# Mutations in a minibinder against a Bacteroidota ASCH domain-containing protein

The binder covered a surface of loops and strands on an ASCH domain-containing protein from Bacteroidota, where aromatic side chains lay among lysines and arginines. All structures and binding outcomes here are computed predictions, not measurements.

Target sequence: MKEKKIKTYVITLSKTFMKGHPKEGQPTNFREKFLNGEKIHTIRGNYELWAKRIKEVQEGKAILSVRDWSEKAYRSPQVIIKDLTANDKIGCQKLTFENGKFEAQFVDGNYSYTVLETPAKNDGLSFDDFKAWFKAYPLTKPMAIIQFTGFRY

Starting binder sequence: QSIEELDDFAEDVAGYFMPGFNPDPPEQDEDDDDEFVLAGLSEAVVRRAERRLRELERMWARMSPEDRRRSARLMRNIRRMVRVLRRLVDRQ

Helices 1 and 3 of the 92-residue binder met the target loop from K72 to P77, while a long binder loop ran across target V10, R44, W69 and Y137. Each mutant was compared with the baseline, the best design up to that point. Residues belong to the binder unless marked as the target's.

## E11T+N77T

E11T+N77T was predicted to render the binder far less sticky toward the target. E11 in helix 1 had formed a salt bridge with target K72, and N77 in helix 3 a hydrogen bond to the backbone of target Y74. Short, neutral threonine may have served neither role, but the mutant could not be placed reliably.

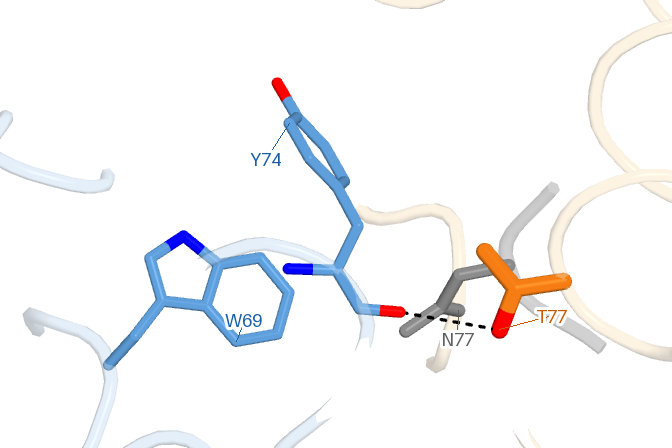
N77T near target W69 and Y74, with the old side chain gray, the new one orange and target residues blue. Only one of the repeated predictions is pictured each time, with dashes for its possible hydrogen bonds; the text counts only contacts that most of the models share.

## P26T

The P26T mutant performed worse than the baseline in the model. Loop residue P26 had rested against target strand residues T8 and V10. Losing proline's rigidity may have mattered in this background, although no dependable complex emerged to show it.

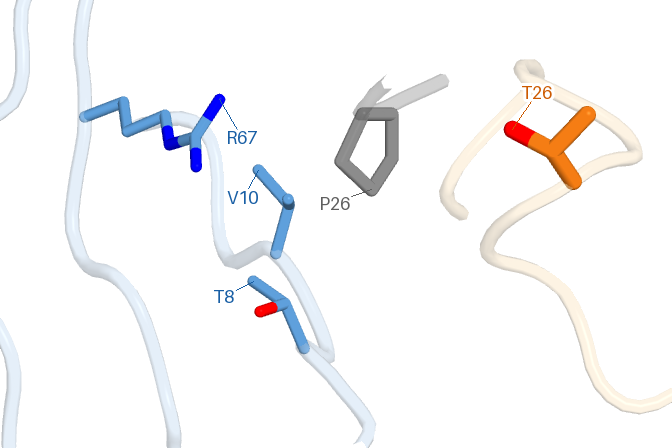
P26T laid onto the earlier design's pose, near target T8, V10 and R67.

## F17V

Once F17V was introduced, predicted binding became far weaker. Loop residue F17 had only grazed target Y137, and the mutant's placement was uncertain, so the contacts did not explain the loss.

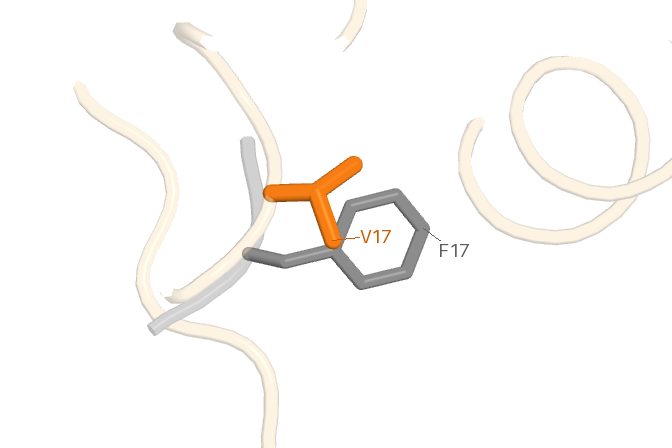
F17V, with no target residue close enough to be drawn.

## D7L+V37A

With D7L+V37A, modelled binding appeared greatly diminished. D7 in helix 1 had paired with target R75, and loop residue V37 had lain against target G45 and P138. Leucine removed a charge and alanine trimmed nonpolar surface. Either could have contributed, and no reliable pose was obtained.

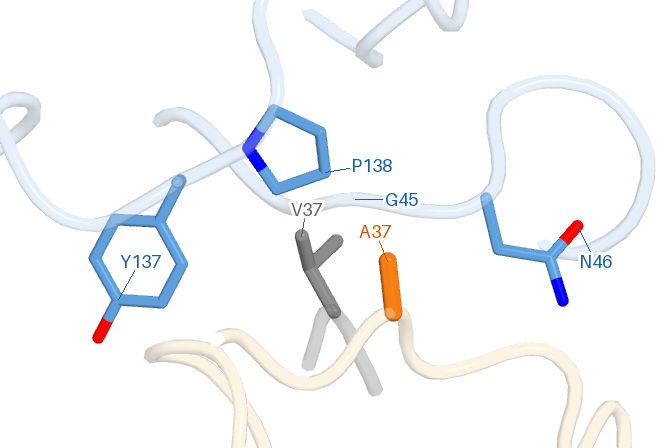
V37A laid onto the earlier design's pose, near target G45, N46, Y137 and P138.

## G20W+R70Q

G20W+R70Q was expected to impair engagement severely. Loop residue G20 had brushed target T12, S14 and R44, and R70 in helix 3 had just reached target R75. Tryptophan may not have fitted in glycine's place, but the mutant's binding mode remained unresolved.

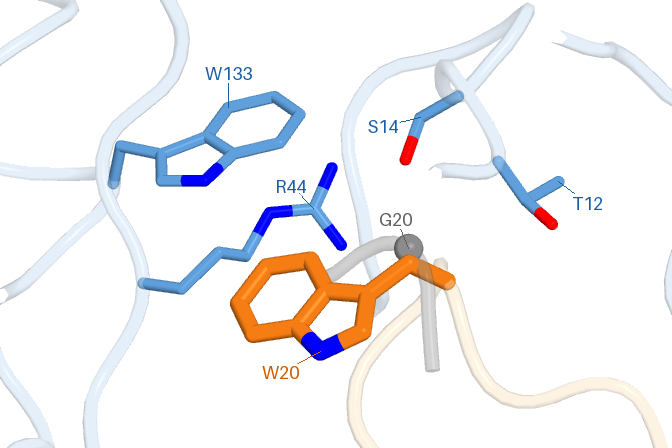
G20W near target T12, S14, R44 and W133.

## M18E+Q28D

M18E+Q28D produced tighter predicted binding and became the baseline. In the loop, E18 kept methionine's packing against target R44 and Y137 and added hydrogen bonds to target Y137 and the target G45 backbone. D28 gave up glutamine's hydrogen bonds to target K5 and T8 and only skimmed target K7.

Elsewhere, F36 gained contact with target Y137, and E11 lost its salt bridge. A carboxylate accepting hydrogen bonds at position 18 plausibly drove the gain, though neither mutation was tested alone.

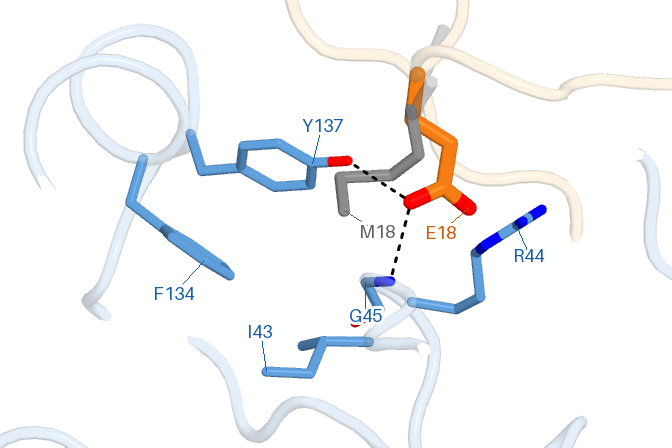
M18E near target R44, G45 and Y137.

## D7E+L38A

D7E+L38A left the binder much less sticky in the prediction. D7 had formed salt bridges with target K72 and R75, while loop residue L38 had covered target A136 and Y137. With no trustworthy pose, the effects of lengthening the acid and shrinking the hydrophobic side chain remained unclear.

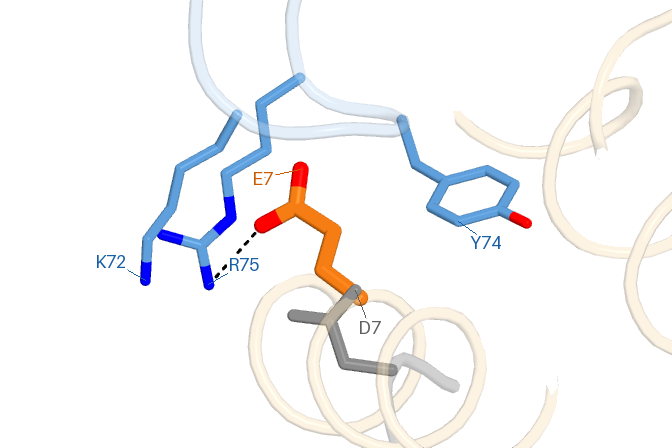
D7E near target K72, Y74 and R75.

## A39P

The A39P mutant was computed to outperform the baseline and was carried forward. A39 had made no consistent target contact, whereas P39 settled against target P138. The ring probably added nonpolar contact and may also have stiffened the binder's loop.

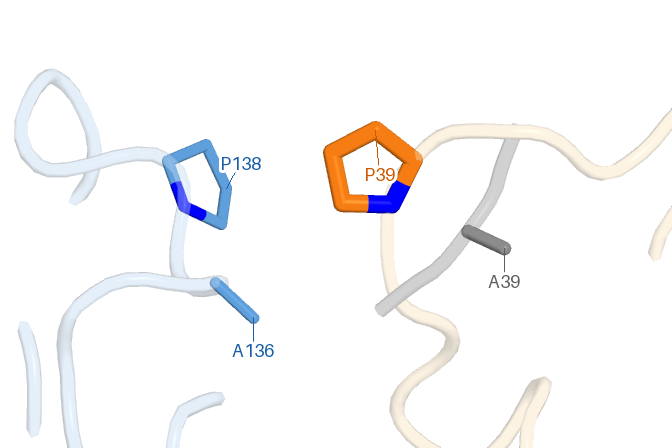
A39P near target A136 and P138.

## F21M

After F21M, the design became a far weaker binder in the model. Loop residue F21 had lightly touched target Y74, to which M21 made a backbone hydrogen bond. E18 gained a salt bridge with target R44, but D7, P19 and R73 each lost some packing. The aromatic ring may have supported the binder's own shape.

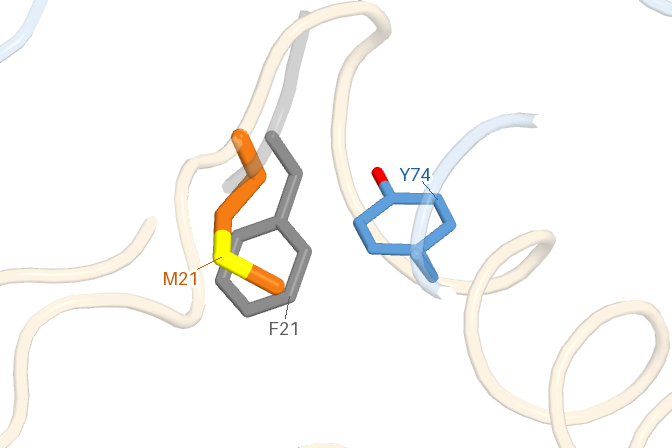
F21M near target Y74.

## R73E

In the presence of R73E, predicted binding appeared sharply reduced. R73 in helix 3 had stretched along target R75, S76 and P77, of which glutamate retained only S76. D32 gained a salt bridge with target K52, and F36 left target N46. Arginine's reach seemed more useful here than an acid near target R75.

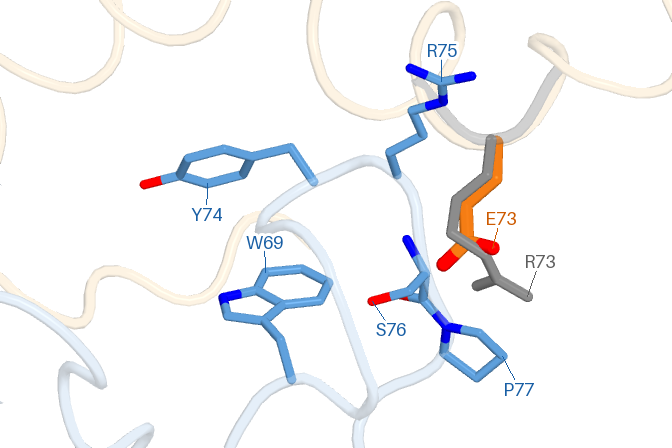
R73E near target R75, S76 and P77.

## P26D+L74D

On taking up P26D+L74D, the binder was expected to engage far less well. P26 had no stable contact in this baseline, and D26 formed a salt bridge with target R67. In helix 3, D74 kept leucine's contact with target R75 but lost that with target Y74. Replacing nonpolar packing with a charge may have outweighed the new ion pair.

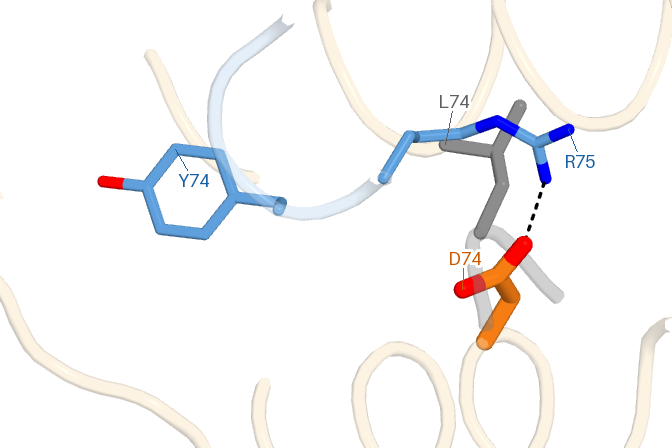
L74D near target Y74 and R75.

## P26T+D34Y

P26T+D34Y yielded tighter computed binding, and both loop mutations were kept. T26 made glancing contact with target T8 and V10, while Y34 touched target L49 less than aspartate had. These contacts did not explain the gain, which may have come from new hydrogen bonds between the G20 backbone and target R44 and between D24 and target Q78. P26T alone had been unfavorable earlier, so the background or its partner probably mattered.

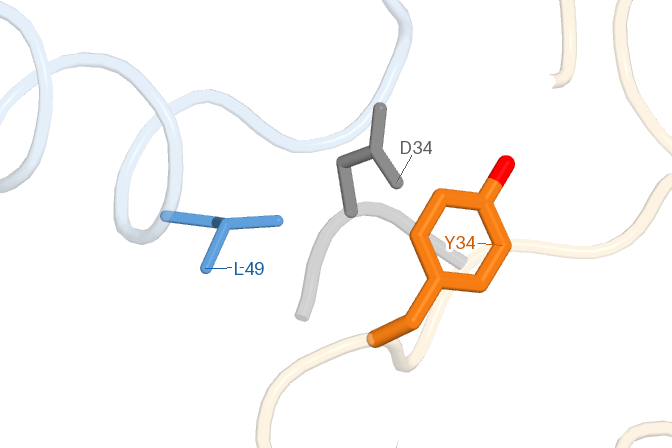
D34Y near target L49, with the old binder laid onto the new pose.

## N77W

N77W made the modelled binder far less sticky. Tryptophan lay against target W69 and Y74 but gave up asparagine's hydrogen bond to the target Y74 backbone. The pose shifted, separating D7 from target K72 packing and D24 from target W69 and Q78. The site apparently suited a small amide better than a bulky ring.

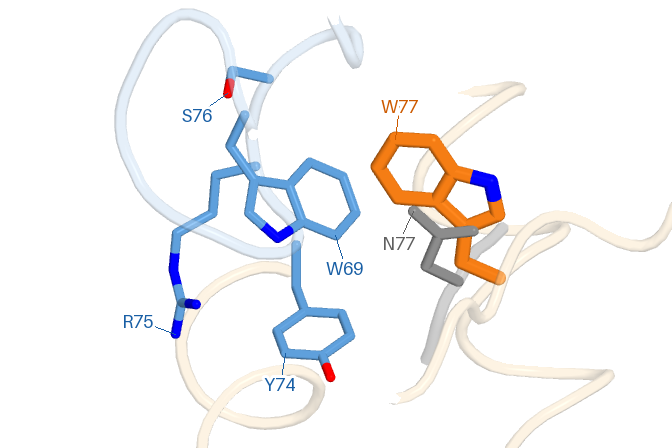
N77W near target W69, Y74, R75 and S76.

## D24W+P39W

The D24W+P39W mutant fell far below the baseline in predicted binding. W24 lost aspartate's contacts with target W69 and Q78. W39 still met target P138 and added a main-chain hydrogen bond with target A136, while F36 reached target K141. The losses at position 24, and of the bond from G20 to target R44, may have dominated.

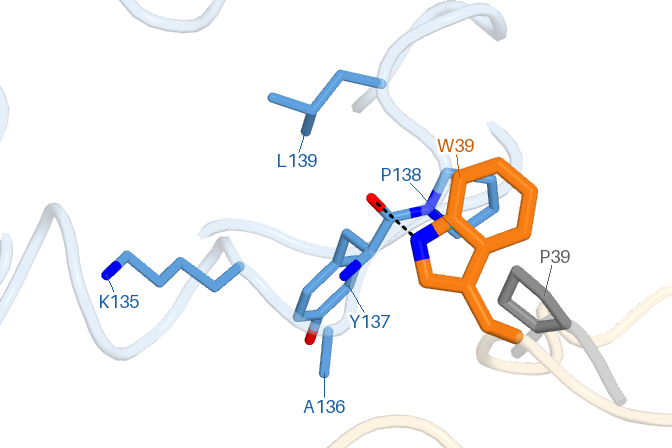
P39W near target A136, Y137 and P138.

## A14I+R73K

Once A14I+R73K was introduced, computed affinity dropped steeply. In helix 1, I14 made less contact with target Y74 than alanine had, although A10 and E11 now reached that residue. K73 held none of arginine's contacts despite keeping its charge, and N22 slipped off target V10. Crowding at position 14 or loss of the guanidinium group could have been responsible.

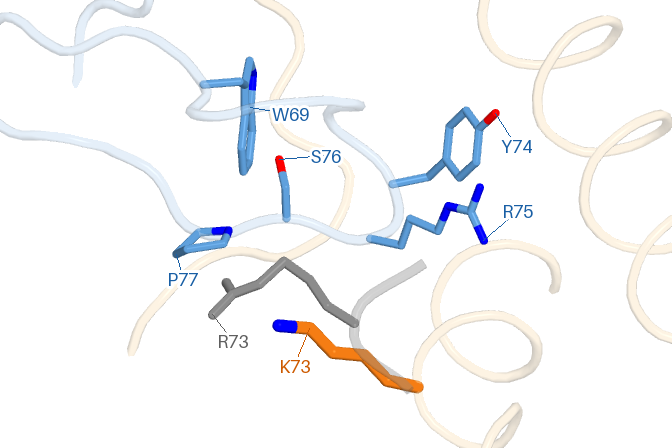
R73K near target R75, S76 and P77.

## D7E+N22Q

With D7E+N22Q, modelled binding appeared much diminished. E7 formed salt bridges with target K72 and R75, and loop residue Q22 kept asparagine's contacts with target V10 and Q78. T26 gained a hydrogen bond to the target T8 backbone, but G20 lost its bond to target R44, and D24 left target W69 and Q78. An extra methylene at either position may have displaced the loop.

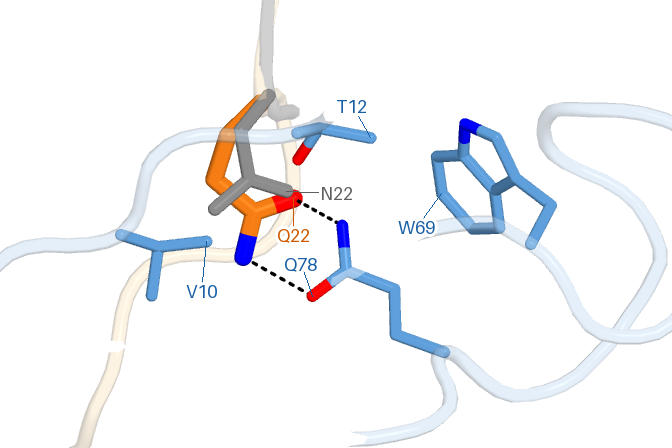
N22Q near target V10, T12, W69 and Q78.

## G20R+L74F

G20R+L74F was expected to impair engagement greatly. The G20 backbone had hydrogen-bonded to target S14 and R44, and L74 had nestled against target Y74 and R75. As with G20W, no convincing complex emerged, consistent with little room at position 20, though both mutants carried a second mutation.

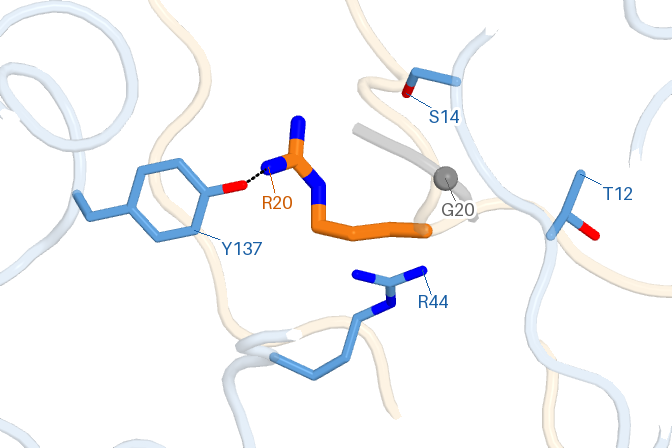
G20R near target T12, S14, R44 and Y137.

## D24E

D24E produced essentially unaltered predicted binding and was not retained. Glutamate stayed against target W69 but lost the hydrogen bond to target Q78. A new salt bridge between D29 and target R53 may have compensated.

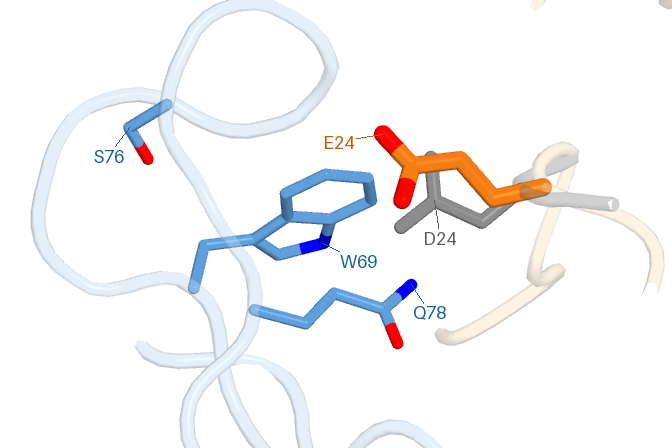
D24E near target W69, S76 and Q78.

## M18E+P26T+Q28D+D34Y+A39P

The best design carried M18E+P26T+Q28D+D34Y+A39P. It was predicted to bind far better than the starting design, with a confidently modelled interface.

Final binder sequence: QSIEELDDFAEDVAGYFEPGFNPDPTEDDEDDDYEFVLPGLSEAVVRRAERRLRELERMWARMSPEDRRRSARLMRNIRRMVRVLRRLVDRQ

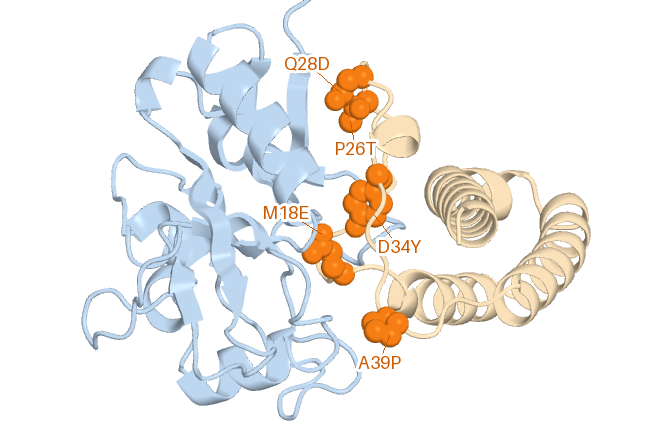
The final complex, with the target pale blue, the binder pale orange and side chains that differ from the start as orange spheres.

Around target K72 to P77, the predictions favored a close fit from both helices: aspartate at binder position 7 to pair with target R75, small alanine at 14 and nonpolar leucine at 74 against target Y74, a long arginine at 73, and a hydrogen-bonding asparagine at 77. Of these, only positions 73 and 77 were tested by single mutations.

In the binder's loop, the favored designs had glutamate at 18 to pack and accept hydrogen bonds near target G45 and Y137, glycine at 20, phenylalanines at 17 and 21, asparagine at 22 and either acid at 24. Leucine at 38 and proline at 39 covered target A136 to P138. The predictions argued against bulky replacements at 20, 24 and 77 and acids at 73 and 74, although several of these came from paired mutations. A new contact often failed to improve predicted binding when established ones were lost.